# Reading a Nanobody Interface on a CENP-V/GFA Domain Protein

The target is a CENP-V/GFA domain-containing protein from an unclassified Rhodanobacter. The binder is a nanobody, which covers a mixed surface: a short helix with L47 and D49, strands carrying V50, W52, Q67 and H81, and loops holding R56 and the G84-E85-H86 stretch. Greasy patches sit beside charged ones, so each binder position faces its own chemistry.

Everything here, structures and outcomes alike, is a model's computed opinion of the interface and not a laboratory measurement.

Target sequence: MTYLGSCLCGRVQFKAEGPAIDVHYCHCRMCQRATGSAFAILAWFDLGDVLWTHGRPKILRSSSTAQRGFCADCGTPLLLHYDGEHRLGLMVGTFERAADLVPLRHASLESRLPWTDISENADKDFIQPAAAVIAGSMSDTCCRLPGPQPTSSEIS

Starting nanobody: QVQLVESGGGLVQAGGSLTLSCVASGRTSKIVIMGWFRQAPGKEREFVAAIIPVVDRTNYADSVKGRFTISRDDAKNTVYLQMNSLKPEETAVYYCAAQRSPKGSTLPEEYDYWGQGTQVTVSS

In silico complex, binder last:
């Protein structure tokens, strides 16, 4: 299956050939800082299964062993890659069909912000089996951004 | 299968510039690293440059840093090697290579696919 995604402004777009190897929350301090959020959600694909279909991210070294990519125009975080790793992590929030990428585990719980409510037992009202994905429901129940946001068509 | 075809080799005077191209065809979705190697007469194949295109990460042999640049055109499945300030000792057959699994970037045995090579001759 093919996943499509983009940054906020649309100047960086990608495809990823699935299925994802792994999808997980990451609570580590670096992911918190890189996303400006309580955690990241990463979907992992083989390096050969990801293609930038429009533009490409700006890459910077985030540690002695890792690099991160983001859109230089709008700042959207897009990727995480460890040196020598055959897999590439993509931020789940950048996928068009993000609800299809269900995170099944938590990484770095030692750094979890204590006021976040996480249910690892796959809360029956929140996390469904893969065949019963809550398609669109999470995006529909999440906070919408105040007012319209620029899109790639509005920026060009 | 993946096929690699180099072009852009030729004769150039010392201090000159040359751009090599390598076009990948076939099932190119499996390629994660592309590289350039060179082999002078009587010498072993040596590393020149490599790129991991999806994360835009490059590596260069010390002898070419600052003079050579590897780049990619994703739409054309093409990797380029821009060679500036060429020296006579850089006369060699230049090979494009590709690997499916990132094992490293500097050793010939790490690469799964090879082009036929293109001759670069730098006259003094």

Residues are numbered straight along each chain, not by an antibody scheme. In the starting model, the binder's V32 and V54 rest on the target's L47, its D56 and D74 form salt bridges with the target's R56, and its R57 pairs with the target's D83. Each candidate modifies the parent, the best design so far, and becomes the new parent only if it is predicted to do better.

## CDR3 and the G84-H86 loop

What happens if two CDR3 residues change together, P102→L and G104→D?

Prediction: the modelled interaction gets stronger, and this candidate becomes the parent. The binder's P102 touches only the target's H86, whereas L102 reaches L47, G84, E85 and H86 as the pose shifts. Residue 104 has no steady contact before or after. Leucine's larger greasy side chain may suit L47, though the pair was not separated.

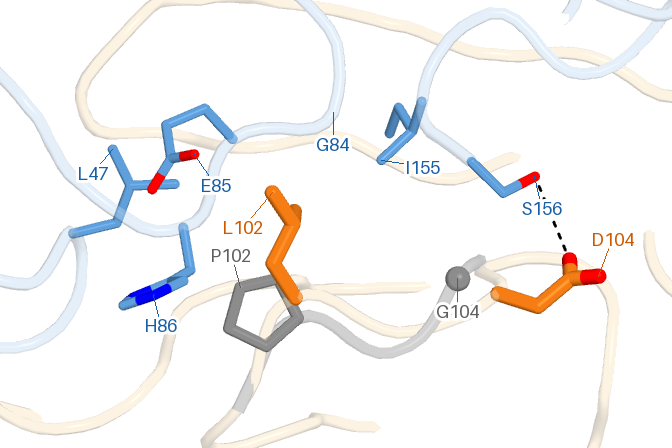
P102→L and G104→D, with the old side chains in gray, the new ones in orange and target residues including L47, G84, E85 and H86 in blue. Throughout, dashed lines are the polar contacts of just the one model drawn; the discussion ignores those that don't recur across predictions.

## CDR2 along the strands

Can CDR2 take I52→L together with V55→Q?

Prediction: affinity decreases sharply, so the parent stays. In the parent, I52 packs against the target's I155, while V55 lies on H81 and its backbone hydrogen-bonds to Q67. The candidate has no reliable pose, so its new contacts can't be read. Polar glutamine may be a poor swap for greasy valine beside H81.

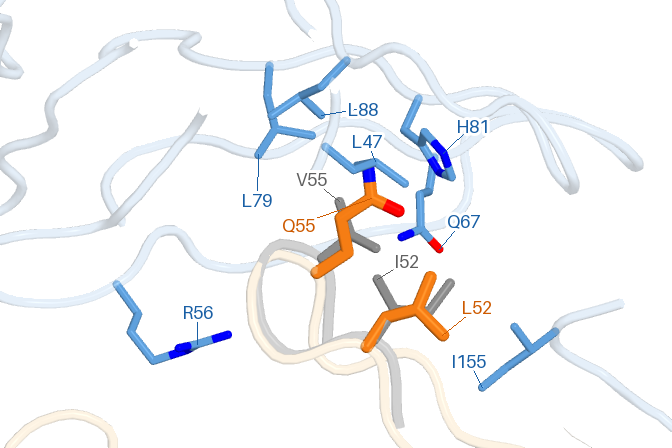
V55→Q and I52→L laid onto the earlier pose, near the target's Q67, H81 and I155.

Would a slightly larger A50→V in CDR2, combined with L102→R in CDR3, be tolerated?

Prediction: this pair is harmful, and the parent is kept. A50 only grazes the target's I155, but L102 spans L47, G84, E85 and H86. The model finds no dependable placement for the candidate. One possible reason is that arginine puts a charge where leucine had met the greasy L47.

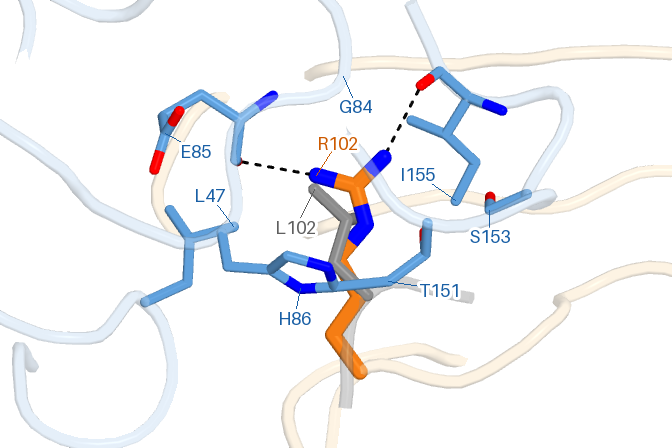
L102→R near the target's L47, G84, E85 and H86.

What if polarity enters both CDR1 and CDR2, through I31→N and V55→R?

Prediction: the modelled interaction gets much weaker, and the parent remains. I31 has only a light touch on the target's G48, while V55 contributes its packing on H81 and its backbone bond to Q67. No trustworthy pose emerges. Arginine's charge and length may not suit the space valine fills.

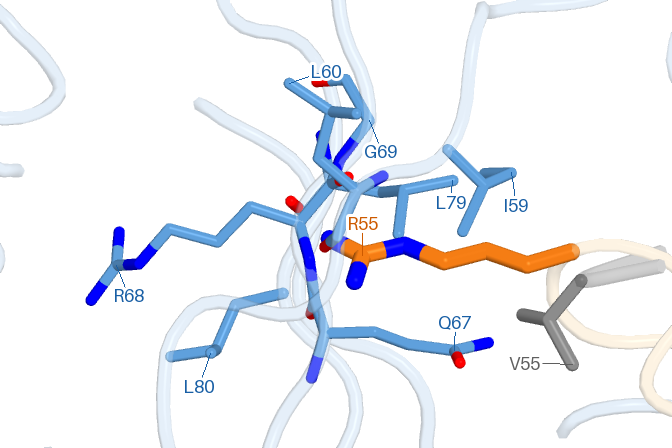
V55→R laid onto the earlier pose, near the target's Q67, R68 and L79.

Could two aromatic replacements in CDR2, I52→F and R57→F, add useful surface?

Prediction: they are very harmful together, and the parent does not change. I52 packs on the target's I155; R57 forms a salt bridge with D83 while sitting near the like-charged R61. The candidate's pose is too uncertain to show what replaces these contacts. The much bulkier ring at 52 may be hard to fit, but the pair hides each share.

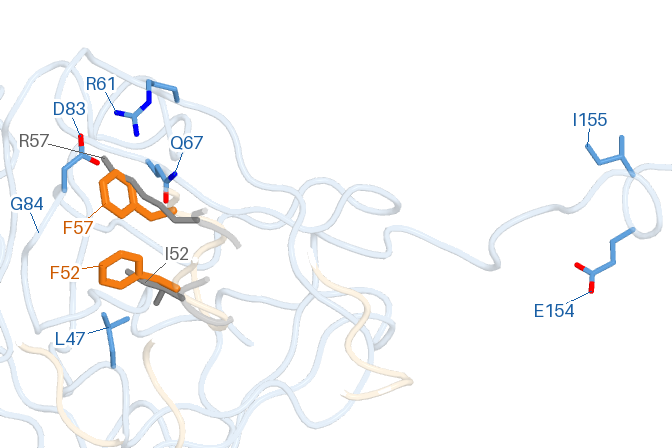
R57→F and I52→F near the target's R61, D83 and I155.

How does CDR2 respond to V54→W with R57→N?

Prediction: affinity drops by a large margin, leaving the parent in place. V54 is well used: it packs on the target's L47, V50 and W52, and its backbone hydrogen-bonds to W52. R57 again brings its salt bridge with D83. The model cannot place the candidate with confidence. Tryptophan may simply be too large for valine's position.

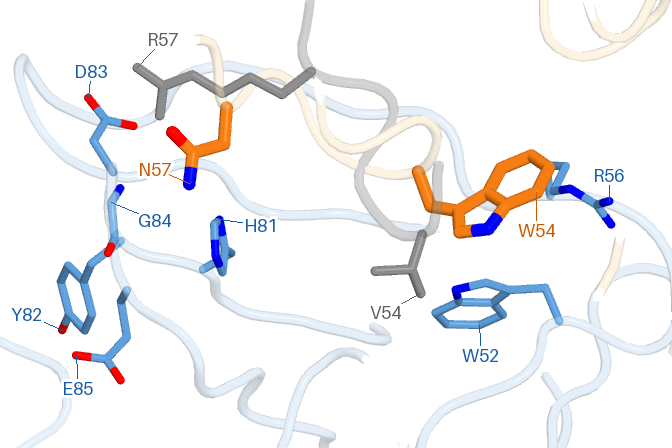
V54→W and R57→N near the target's W52, R56, D83 and G84.

## CDR1 over L47

Can CDR1 accept V32→R alongside the conservative I33→V?

Prediction: the modelled interaction weakens greatly, and the parent holds. V32 packs on the target's L47, while I33 barely reaches I155. The new pose is unreliable. Trading a greasy side chain for a charged one opposite leucine is a plausible cause, although I33→V came with it.

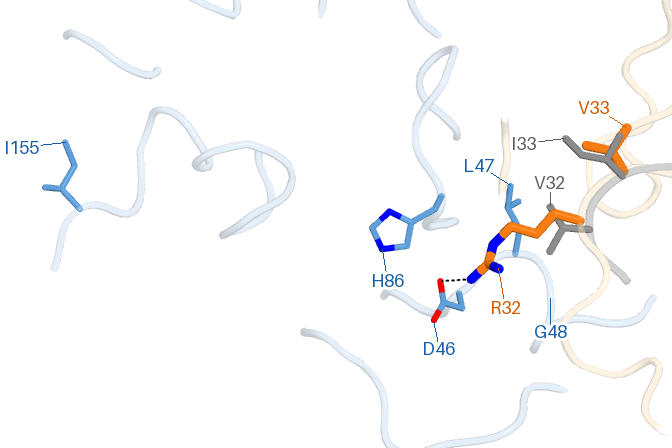
V32→R and I33→V near the target's L47, G48 and I155.

## CDR3 revisited

Does CDR3 gain from an aromatic residue, L102→Y, with D104→T beside it?

Prediction: the change is harmless, with affinity about level, so the parent is retained. Y102 still packs on the target's L47, G84 and H86. It loses E85 but gains a side-chain hydrogen bond to the backbone of G84. Residue 104 stays out of steady contact, and the pose shifts. Tyrosine, both aromatic and polar, may offset what leucine gave.

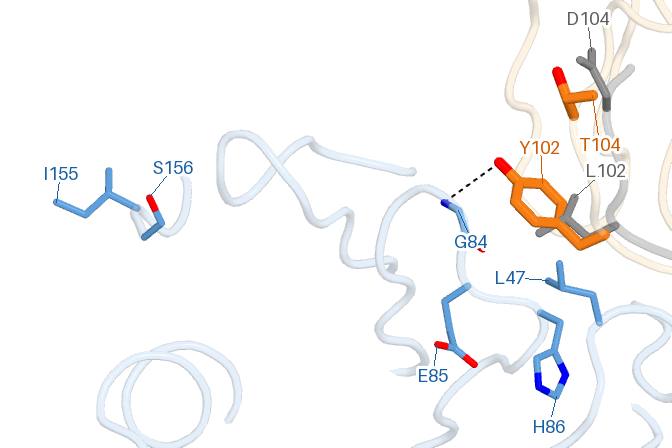
L102→Y and D104→T near the target's L47, G84, E85 and H86.

## CDR1 at the acidic edge, CDR2 at H81

What do S29→R in CDR1 and V55→I in CDR2 do together?

Prediction: affinity increases, and the candidate becomes the new parent. S29 had only brushed the target's G48; R29 packs on E17 and forms a salt bridge with D49. I55 keeps the packing on H81, though the steady backbone bond to Q67 is gone. The binder's R72 also packs on the target's R56. Opposite charges at R29 offer a sensible explanation, but the pair was not split.

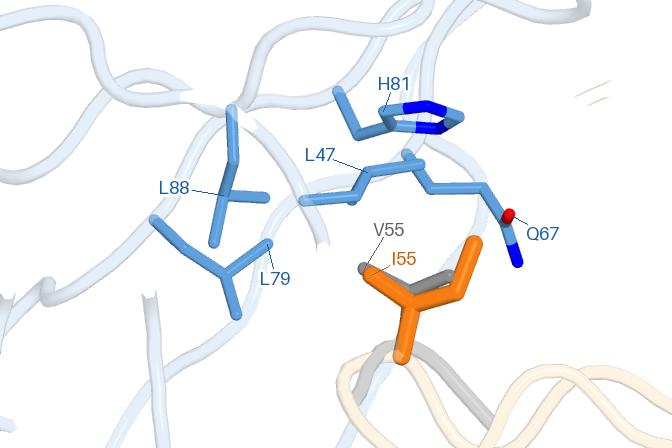
V55→I near the target's Q67, L79, H81 and L88.

## Where the loops meet

Can two isoleucines turn polar, with I33→T in CDR1 and I52→N in CDR2?

Prediction: this is strongly harmful, and the parent stays. Neither isoleucine has a steady target contact in this parent, and the candidate lacks a dependable pose, so contacts do not explain the drop. Losing greasy character at both sites may matter indirectly.

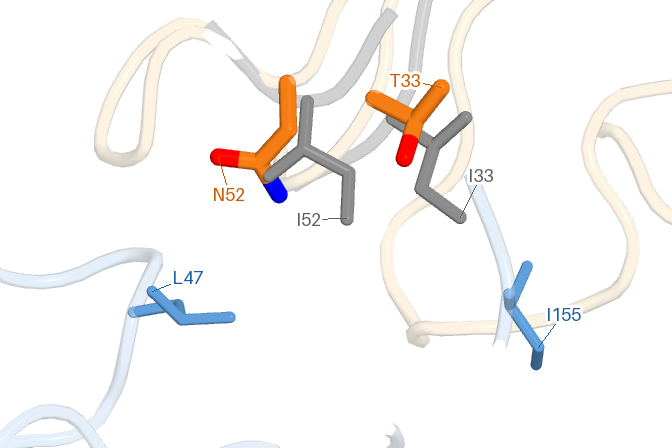
I52→N and I33→T near the target's L47 and I155.

What follows from D56→S in CDR2 and D104→F in CDR3?

Prediction: the modelled interaction gets weaker, so the parent is kept. D56's salt bridge with the target's R56 becomes a hydrogen bond from S56, and the binder's R72 no longer packs on R56. Residue 104 makes no steady contact either way. Serine offers neither aspartate's charge nor much surface in its place, which may account for the loss.

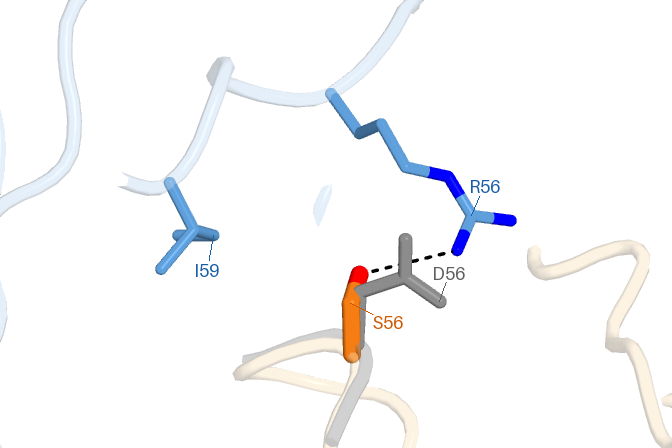
D56→S near the target's R56 and I59.

Do I33→P in CDR1 and S105→L in CDR3 help from the sidelines?

Prediction: no, affinity decreases and the parent remains. None of these side chains, old or new, holds a steady target contact. Elsewhere, the backbone of I55 regains its bond to the target's Q67, while R72 loses R56 and L102 loses G84. Proline stiffens a backbone, which could disturb CDR1, but the contacts leave the cause open.

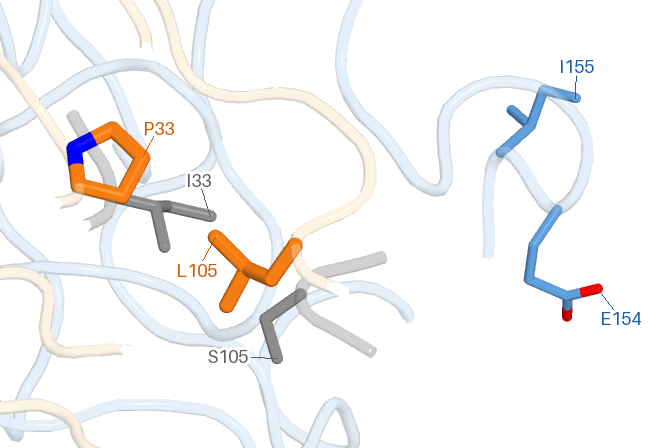
S105→L and I33→P near the target's E154 and I155.

How are I31→T in CDR1 and A50→F in CDR2 received?

Prediction: they are harmful as a pair, and the parent is unchanged. I31's faint touch on the target's G48 disappears, and residue 50 has no steady contact before or after. Meanwhile L102 no longer packs on L47, and R72 lets go of R56. Phenylalanine is far larger than alanine and may upset its surroundings.

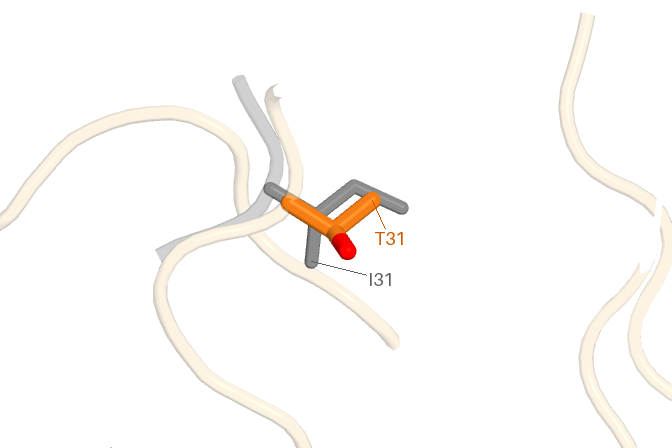
I31→T, with no target residue close enough to be drawn.

Can I52→A in CDR2 and K103→E in CDR3 pass unnoticed?

Prediction: nearly so; affinity is about the same, and the parent is not replaced. A52 grazes the target's I155, and E103 lightly meets T151 and S153. Against that, V54 loses W52, R72 loses R56 and L102 loses E85. Small gains and losses may roughly cancel.

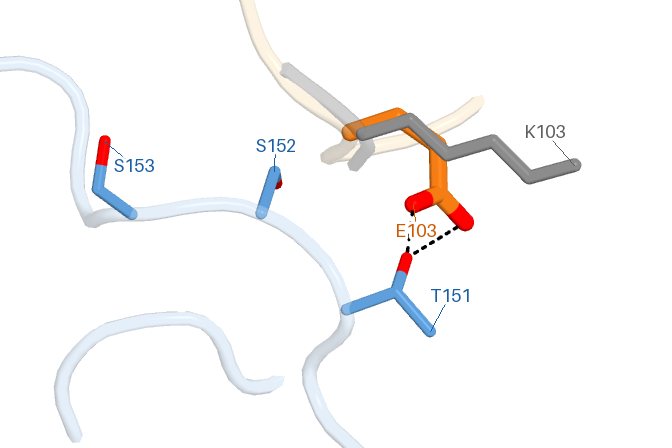
K103→E near the target's T151, S152 and S153.

Is flexible methionine a good fit twice in CDR2, as I52→M and R57→M?

Prediction: affinity decreases, and the parent stays. M52 makes only light contact with the target's L47 and H81. M57 packs on Q67, but the salt bridge with D83 and the hydrogen bond to Q67 are gone. L102 also stops packing on L47, a lost greasy contact that may contribute.

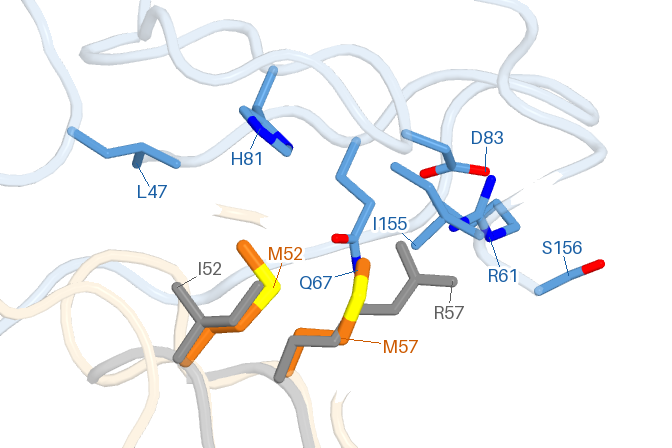
R57→M and I52→M near the target's L47, Q67, H81 and D83.

What if I52→M is paired with S101→A in CDR3 instead?

Prediction: the modelled interaction again weakens, with no change of parent. M52 barely meets the target's L47, and residue 101 has no steady contact in either form. L102 loses its packing on L47 here too, so methionine at 52 may disturb that neighbor.

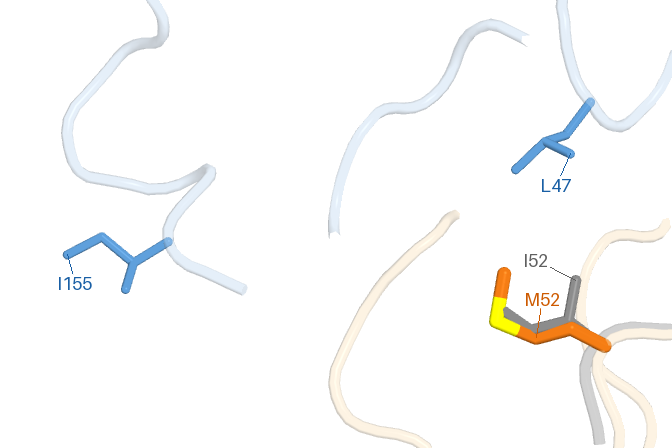
I52→M near the target's L47 and I155.

## CDR2 around the target's R56

Can CDR2 give up two charges at once, through D56→F and R57→S?

Prediction: yes, affinity increases and this candidate becomes the parent. F56 swaps the salt bridge with the target's R56 for packing on W52, R56, P57 and I59. S57 has no steady contact, so the salt bridge with D83 is lost, along with the crowding near like-charged R61. The pose shifts, and R72 leaves R56. An aromatic ring plausibly suits this largely greasy patch, though the two replacements were not separated.

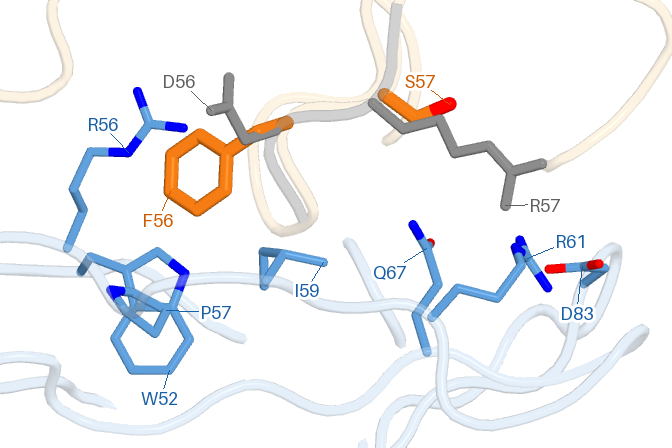
D56→F and R57→S near the target's W52, R56, P57, I59 and D83.

Does the same loop benefit from P53→L and F56→Y?

Prediction: the pair is helpful, and it becomes the parent. Y56 keeps its packing on the target's W52, R56 and P57 but loses steady contact with I59. R72 gains a backbone hydrogen bond to R56, while D74 drops its packing on L51. Residue 53 has no steady contact before or after. Tyrosine keeps the ring and adds a polar group, which may suit a patch that is both greasy and charged.

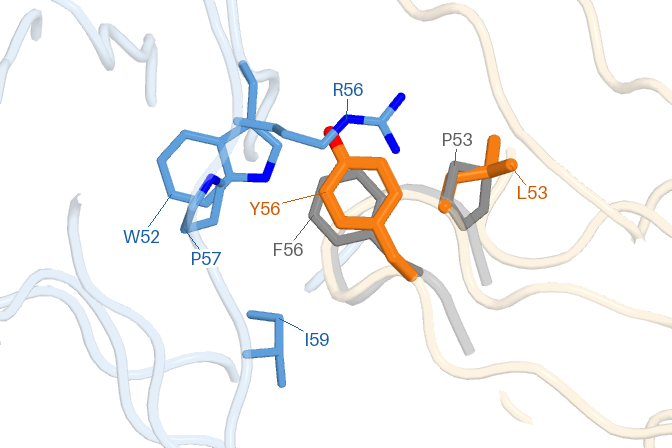
F56→Y and P53→L near the target's W52, R56, P57 and I59.

## The design that remains

That candidate is the overall best, with predicted affinity far above the starting nanobody's and moderate confidence in its modelled interface.

Final nanobody: QVQLVESGGGLVQAGGSLTLSCVASGRTRKIVIMGWFRQAPGKEREFVAAIILVIYSTNYADSVKGRFTISRDDAKNTVYLQMNSLKPEETAVYYCAAQRSLKDSTLPEEYDYWGQGTQVTVSS

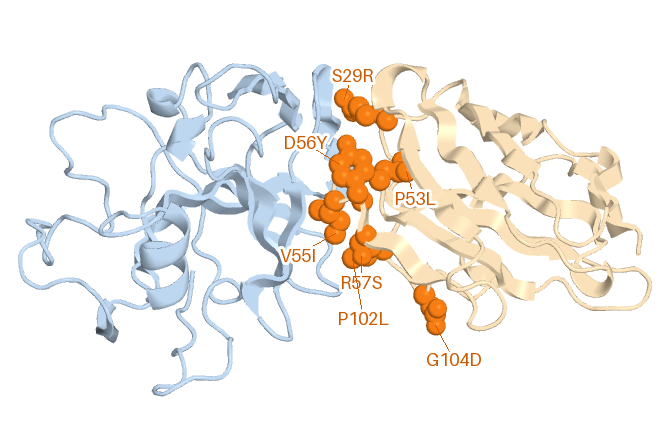
The whole final complex, with the target in pale blue, the binder in pale orange and the side chains that differ from the start as orange spheres.

## What this target wants from a binder

The predictions favor a greasy center. V32 and V54 cover the target's L47, with V54 also reaching V50 and W52, and the candidates with arginine at 32 or tryptophan at 54 fare much worse. Position 55 favors valine or isoleucine against H81; glutamine and arginine both accompany large losses. At 102, leucine or tyrosine suits L47 and G84, while arginine appears in a weaker candidate.

Around the target's R56, an aromatic residue at binder position 56 looks best, with tyrosine in the final design and D74 supplying a salt bridge. Serine at 56 is less promising. At the acidic edge, positive charge fits: in the final model R29 packs on E17, and K30 forms the salt bridge with D49.

Position 52 is best left as isoleucine. Alanine seems tolerated, but leucine, phenylalanine, asparagine and methionine all appear in weaker candidates. Position 33 also deserves caution, since every replacement there accompanies a loss. Position 57 is less clear: serine does well beside F56, while phenylalanine, asparagine and methionine do not in their own pairings. Because every candidate carries two replacements, these remain leanings, not isolated effects.